# Mutating a helical minibinder against a TrmB N-terminal domain protein

A surface that mixes greasy side chains with charged ones poses a chemical problem: a binder must cover the former without leaving buried charges unpaired. The target here, Transcription regulator TrmB N-terminal domain-containing protein, presented such a surface, with helices bearing leucine, valine and tryptophan among lysine, arginine and glutamate. The starting design was a 70-residue minibinder with three helices.

Target sequence: MRFFLSENLCSKMQLDSLDKDELIRCLLGLNELEGKVLLFLLKNPNSKVIEISGSLGKHRTSIQKTLSQLINRGMIMRKAVNMRRGYNFVYYSISKEKIKENLLKDVETWSELVKERIMEW

Starting binder sequence: SSEEELRRLLSEMVFLHRIMRRYFGLDEGLSEEESEEIDRRLMRALLESEEAREAYVEMMKAFINAVFDQ

A model of the two together, with the target as the first chain:
Amino acid sequence: MRFFLSENLCSKMQLDSLDKDELIRCLLGLNELEGKVLLFLLKNPNSKVIEISGSLGKHRTSIQKTLSQLINRGMIMRKAVNMRRGYNFVYYSISKEKIKENLLKDVETWSELVKERIMEW
Amino acid sequence: SSEEELRRLLSEMVFLHRIMRRYFGLDEGLSEEESEEIDRRLMRALLESEEAREAYVEMMKAFINAVFDQ
Repeated sequence: MRFFLSENLCSKMQLDSLDKDELIRCLLGLNELEGKVLLFLLKNPNSKVIEISGSLGKHRTSIQKTLSQLINRGMIMRKAVNMRRGYNFVYYSISKEKIKENLLKDVETWSELVKERIMEW
Repeated sequence: SSEEELRRLLSEMVFLHRIMRRYFGLDEGLSEEESEEIDRRLMRALLESEEAREAYVEMMKAFINAVFDQ
């Protein structure tokens, strides 16, 4: 409940032509770059930072910060992939189905919390 | 406080409903004042009626399913 709507992020939505990707970003409370990275990983699971950076035309440092934010939100995970010399990380998102399930649960949580707060009021 | 959290939750629910209205084109031709009146009526219904809260949940679940299902 606490993370999927932000008036600041959603108030900048173009209301004349609302597309699904912008709506999903808004429902999840993501800024523009977070939304772009999440959508990229939904289409391209197990991507490295360099692949994300190249595809989105953003600096690696910005992508690394954004990946950390999405991990902290529980939207993506990383896993180590063995290389000849050490480890590299690849990133993958939770499924679109899990994202939907989380949003549906948030709506149920809203109703339950409102009912509890009314009874305490 | 319990009252502050209630107002925040209701505001979030009403805001999601406004997003839904835009997505489905339900507010075409409405002034901002008309849209705000819908918000006020919805907020009152959600506060005062368990049936309205249950209907809201079903409506928002349908909205989320529509957004995610192709």

All structures were predicted, and every binding outcome was computed from their interfaces rather than measured. Each trial mutated the best design so far, called the template. Mutations always refer to the binder, and the target's residues are identified as such.

## 1. F15Q

Binding to the target after F15Q was tentatively predicted to be unchanged. In helix 1, phenylalanine had rested against target E7 and C10, whereas glutamine reached only E7. The ring's contact with the cysteine appeared dispensable, and the starting design remained the template.

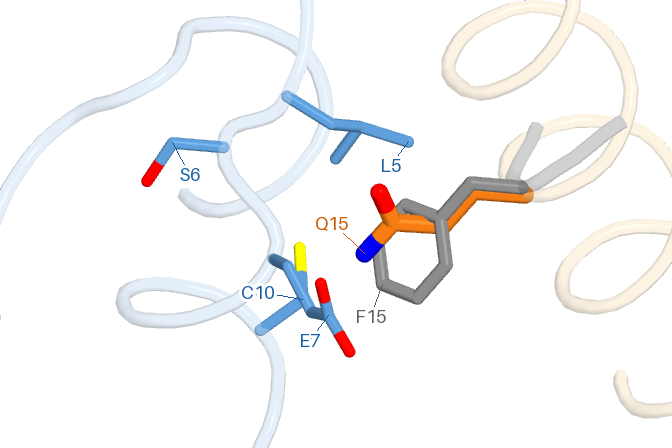
F15Q near target E7 and C10, with the old side chain gray, the new one orange and target residues blue. Here and below, any dashes link polar atoms that lie close in one sampled model; the text goes by what most predictions agree on, which may be fewer bonds.

## 2. L6Y, V57L and N65W

In our computational screen, L6Y, V57L and N65W were together predicted to weaken binding greatly. Binder L6, in helix 1, had nestled among target V114, R117, I118 and W121, and tyrosine lost V114. In helix 3, L57 still met target V107, and W65 lay against target K100 and L104. Binder E12 lost its hydrogen bond to target W110. The added bulk may have unseated helix 1, and the variant was dropped.

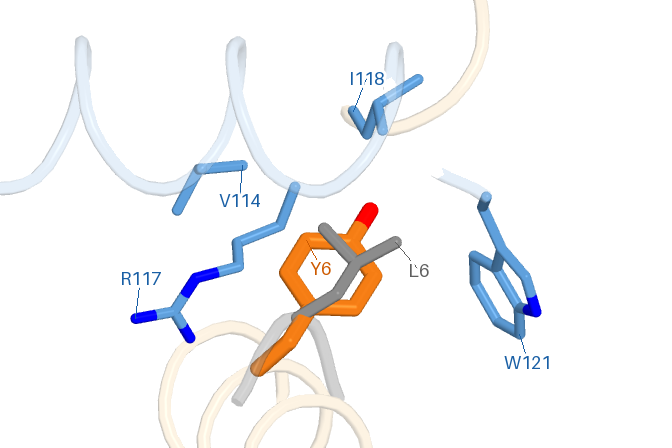
L6Y with target V114, R117, I118 and W121.

## 3. E5K, L9I and L46I

With E5K, L9I and L46I, the binder was predicted to bind about as tightly as the template, which was retained. Lysine replaced a salt bridge to target R117 with a close pairing of like charges. Binder I9 added target W110 to its contacts with L113 and V114, and I46 in helix 2 reached target V114. Either the bridge mattered little or the new packing offset its loss.

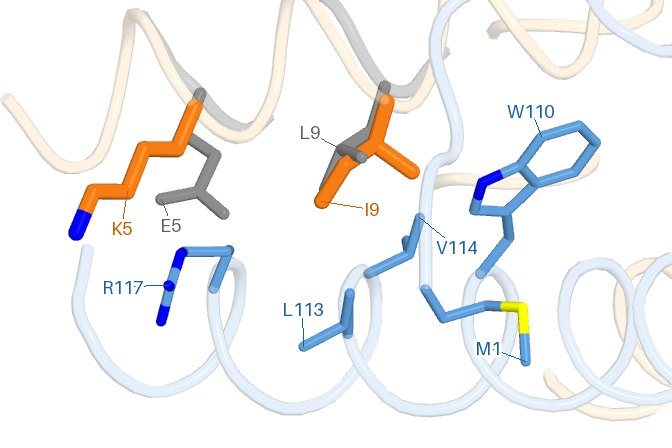
L9I and E5K with target W110, L113, V114 and R117.

## 4. I19L

The binder was modified through I19L, and its predicted affinity rose. This helix 1 side chain exchanged contact with target C10 for target M13 and L23. Leucine branches farther from the backbone than isoleucine and favors helices more, which may have helped it settle against these nonpolar partners. The variant became the template.

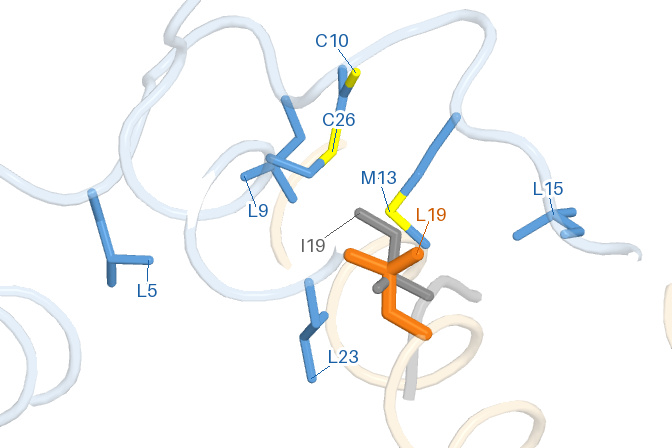
I19L with target C10, M13 and L23.

## 5. D69P

Predicted binding after D69P was reduced, so the template stood. At the end of helix 3, aspartate had formed a salt bridge with target K100, while proline only grazed target K20. Neighboring binder F68 lost contact with target K96 but gained a backbone hydrogen bond to K100. Proline restricts the backbone and lacks an amide hydrogen, so it may have distorted the helix end.

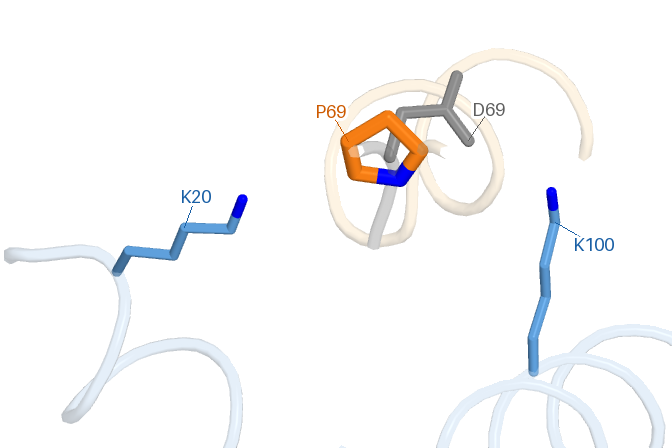
D69P with target K20 and K100.

## 6. L6I, I64E and F68Y

Our screen predicted that L6I, I64E and F68Y together would weaken binding severely, and the set was discarded. No reliable bound arrangement emerged, leaving the new contacts unknown. In the template, binder I64 covered target L103 and L104, beside binder F68. Burying a carboxylate against leucines is costly, making I64E a plausible but unproven cause.

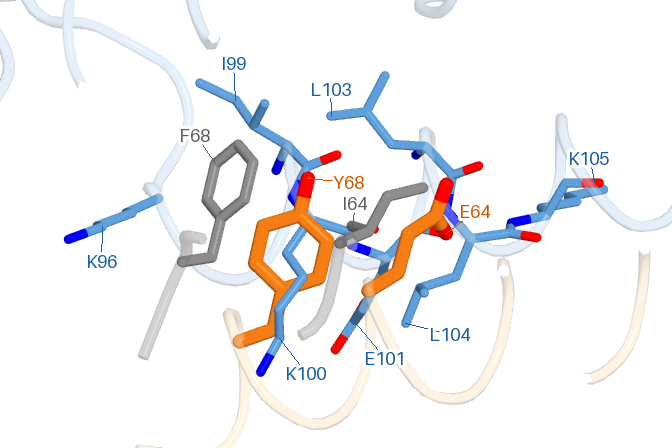
F68Y and I64E laid onto the earlier design's pose, with target I99, K100, L103 and L104.

## 7. Y56F, M60A and I64W

Carrying Y56F, M60A and I64W in helix 3, the binder was expected to bind far more loosely, and the template was kept. F56 lost tyrosine's marginal contact with target W110, while A60 still touched target V107. W64 extended to target L27 and V107 and hydrogen-bonded to the backbone of target L103. These gains did not explain the decline, though redistributing side-chain volume may have spoiled the fit.

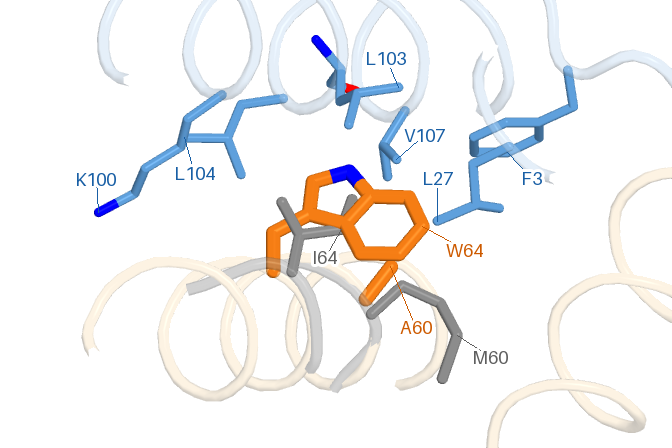
I64W and M60A with target L27, L103, L104 and V107.

## 8. L47Q, I64A and D69V

The mutations L47Q, I64A and D69V were introduced, and computed affinity fell sharply. The variant could not be placed on the target with confidence and was set aside. It made the helix 2 partner of target I118 polar, shortened the side chain covering target L103 and L104, and removed the charge facing target K100. Lost hydrophobic burial was a reasonable suspect.

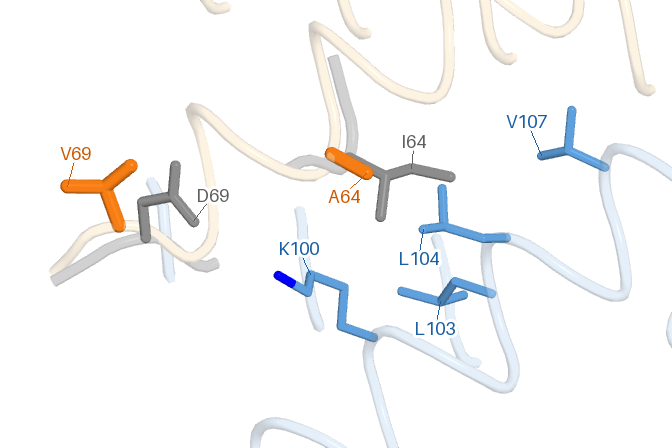
I64A and D69V with target K100, L103 and L104.

## 9. S2Q, F15L and I64T

Binding after S2Q, F15L and I64T was predicted to be greatly reduced, and none was adopted. Q2 touched target E120 without serine's hydrogen bond, and position 15 shifted from target L9 to S11. T64 still met target L103 and L104, but with a smaller, hydroxyl-bearing side chain. Repeated losses with position 64 altered suggested a preference for isoleucine, although other mutations always accompanied the change.

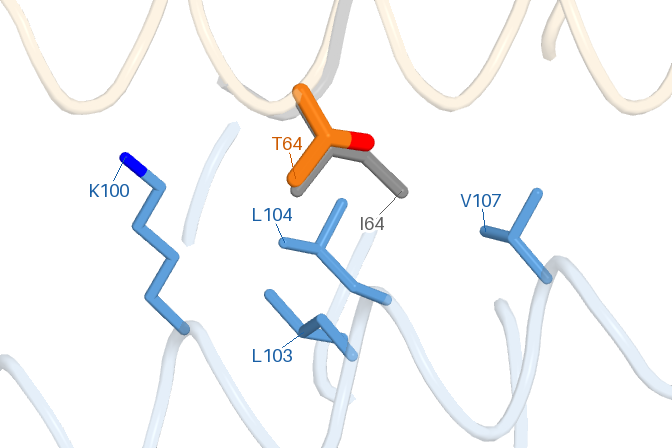
I64T with target L103, L104 and V107.

## 10. E3L, L6I and E50H

In the screen, E3L, L6I and E50H were predicted to leave binding about the same, and the template stayed. Binder L3 gained packing against target W121, while I6 kept target R117, I118 and W121 but lost V114. H50 gave up a marginal contact with target K115. Isoleucine thus seemed tolerable at position 6, perhaps helped by the new leucine.

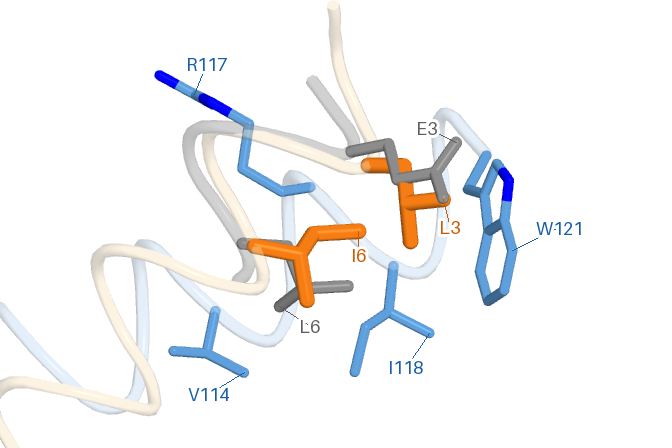
L6I and E3L with target V114, R117, I118 and W121.

## 11. L9F, L16F and L47A

With L9F, L16F and L47A, the binder was modelled as binding more loosely than the template and was not kept. Binder F9 added target W110, F16 turned from W110 toward target F4 and L27, and A47 scarcely reached target I118. Binder L10 also lost target V114. The rings may have displaced helix 1, or alanine may have left I118 underpacked.

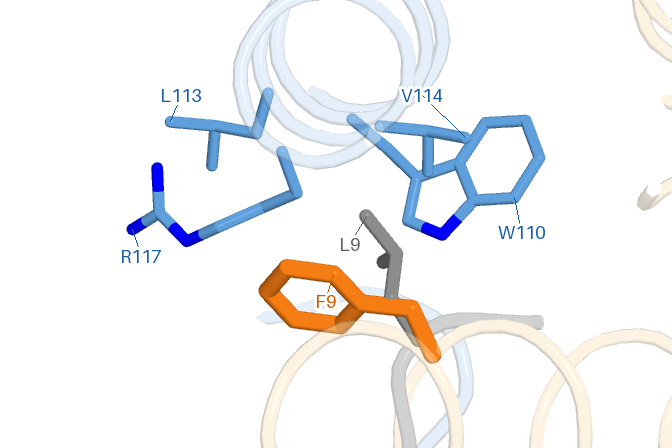
L9F with target W110, L113 and V114.

## 12. S2I, R53I and D69M

The binder received S2I, R53I and D69M, and its predicted affinity held steady, leaving the template in place. I2 traded a hydrogen bond for packing against target R117, E120 and W121. Position 53 moved from target V114 to S111 and K115, and binder E54 gained a salt bridge to K115. M69 made no lasting contact, suggesting that the bridge to target K100 was replaceable and that proline's cost in trial 5 was partly conformational.

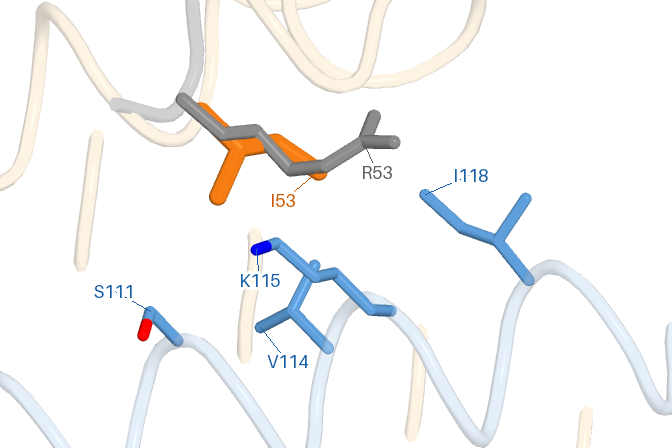
R53I with target S111, V114 and K115.

## 13. L6W

Binding after L6W was predicted to be reduced, and leucine was retained. Tryptophan touched the same target residues, V114, R117, I118 and W121. Along helix 1, however, binder L9, L10 and E12 lost their contacts with target L113, V114 and W110, respectively. The large indole probably propped the helix away from the target.

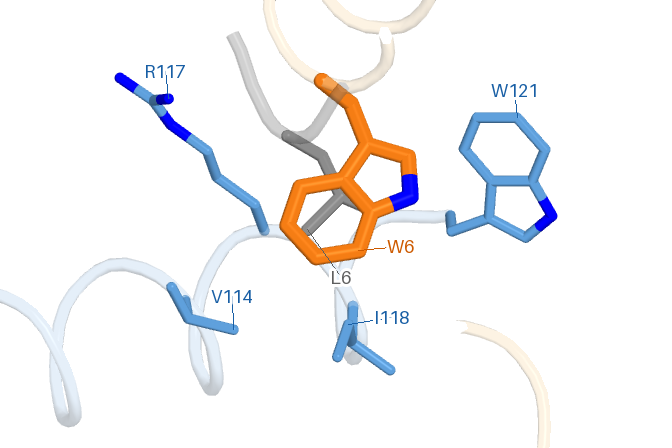
L6W with target V114, R117, I118 and W121.

## 14. E5V, L6F and E12A

Our screen predicted weaker binding for E5V, L6F and E12A, which were not carried forward. V5 lost the salt bridge to target R117, and A12 left target E7 and W110. F6 kept leucine's partners, but binder L9 and L10 again lost target L113 and V114. This echoed the tryptophan result and was consistent with crowding by a ring at position 6.

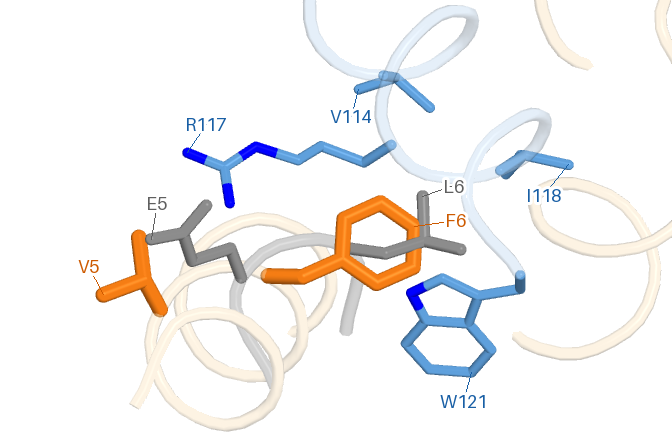
L6F and E5V with target V114, R117, I118 and W121.

## 15. M13W, L16M and R53D

With M13W, L16M and R53D, the binder was expected to bind more loosely, so the template continued. Beyond target W110, binder W13 reached target S111 and V114, and M16 reached target F3, F4 and L27. D53 only brushed target V114 and I118, and binder L47 lost I118. A short, charged side chain may have suited this nonpolar patch poorly, but its effect was not isolated.

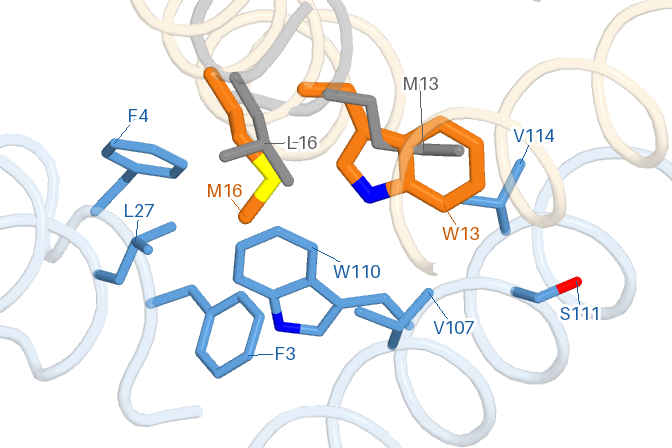
L16M and M13W with target F3, F4, L27, W110 and V114.

## 16. F68Q

The binder was altered by F68Q, and its computed affinity fell steeply. Near the end of helix 3, phenylalanine had sat among target I24, I99, L103, K96 and K100, whereas glutamine kept only K100. The ring evidently filled a pocket formed by aliphatic residues and the nonpolar stems of lysines, which a polar amide could not. Phenylalanine stayed.

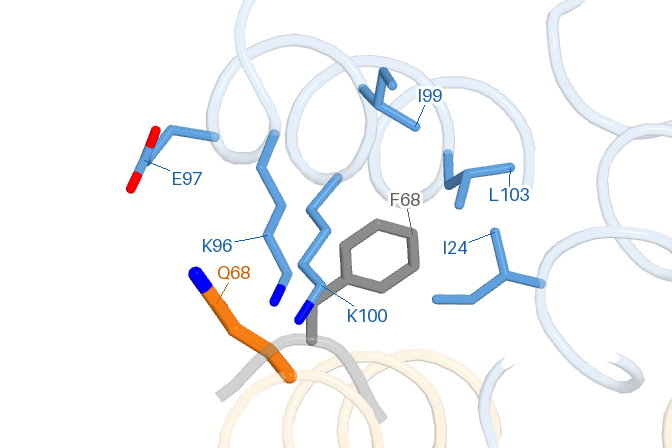
F68Q with target I24, K96, I99, K100 and L103.

## 17. F63N, N65L and F68Y

Binding after F63N, N65L and F68Y was tentatively predicted to be unchanged, and the template was kept. N63 lost target L23, and L65 remained peripheral. Y68 held target I24, K96 and K100, though not I99 or L103. Binder M20 gained target L23 and L27, possibly compensating. Keeping a ring at position 68 appeared to preserve much of what glutamine had lost.

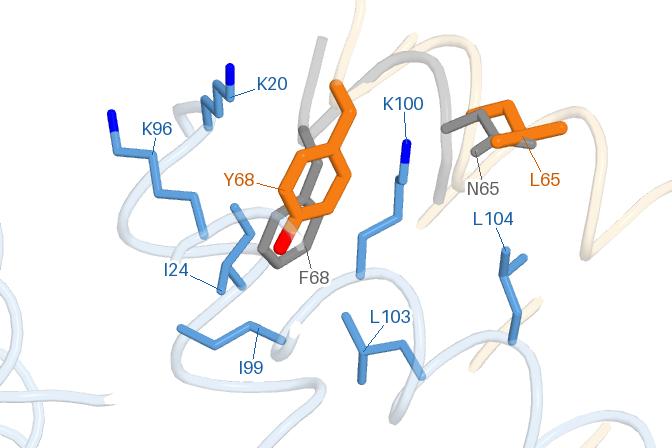
F68Y and N65L with target I24, K96, K100 and L104.

## 18. E12A, F15Q and Y56W

In our computational screen, E12A, F15Q and Y56W were predicted to strengthen binding, and the variant became the template. Alanine kept contact with target E7 and W110 while removing a negative charge beside E7. Q15 replaced packing on target L9 with a hydrogen bond to its backbone. W56 lay against target V107 and W110, where tyrosine had only skimmed W110. Each could have helped, but none was tested alone on this template.

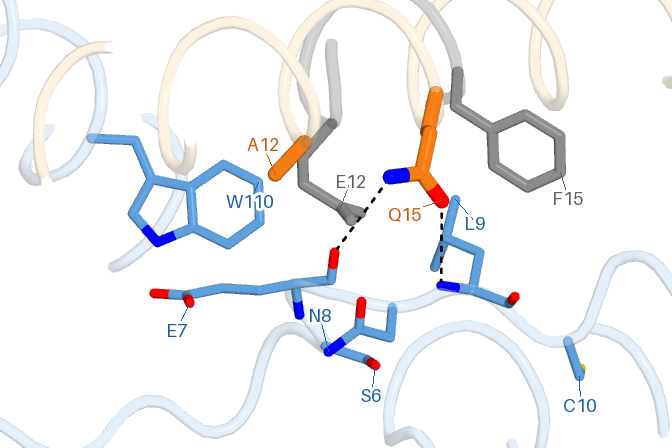
E12A and F15Q with target E7, L9 and W110.

## 19. K61Y

With K61Y, the binder was predicted to bind much like the template, which was retained. In helix 3, lysine had touched target L104 and formed a salt bridge with target E108. Tyrosine kept L104, added target V107 and hydrogen-bonded to E108, apparently an even exchange.

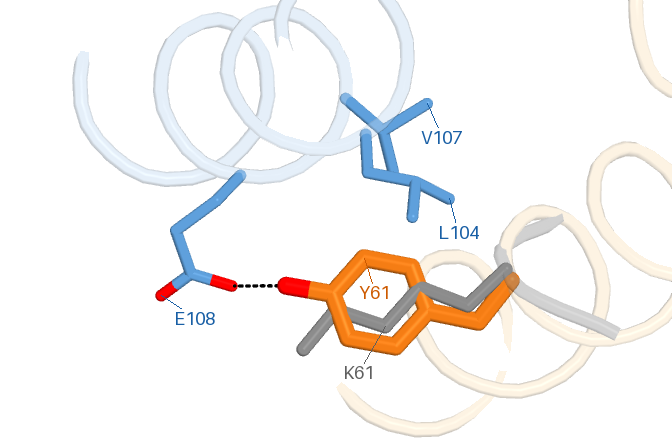
K61Y with target L104, V107 and E108.

## The best design and what the target favors

The best design came from trial 18 and carried E12A, F15Q, I19L and Y56W. Its modelled interface was confident, and its predicted binding was far stronger than that of the starting design.

Final binder sequence: SSEEELRRLLSAMVQLHRLMRRYFGLDEGLSEEESEEIDRRLMRALLESEEAREAWVEMMKAFINAVFDQ

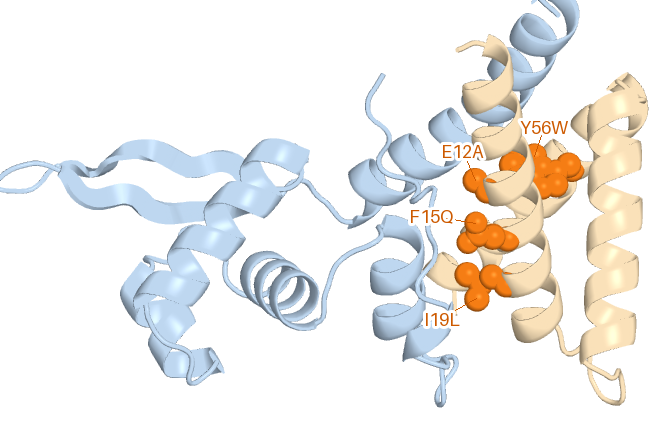
The final complex, with the target pale blue, the binder pale orange and side chains differing from the start as orange spheres.

The predictions favored hydrophobic side chains of fitting size. Binder position 68 called for an aromatic ring in the pocket around target I24, I99 and L103. Position 6 suited an aliphatic residue against target V114, I118 and W121, and position 19 preferred leucine to isoleucine near target L23. Evidence from combined mutations supported isoleucine at 64 over target L103 and L104, and tryptophan at 56 against target V107 and W110, alongside alanine at 12 and glutamine at 15.

Salt bridges from binder positions 5, 61 and 69 appeared replaceable. The predictions argued against rings at 6, glutamine at 68, proline at 69 and, less directly, polar, smaller or bulkier residues at 64. Additional contacts often brought no predicted gain, particularly when neighboring residues lost theirs.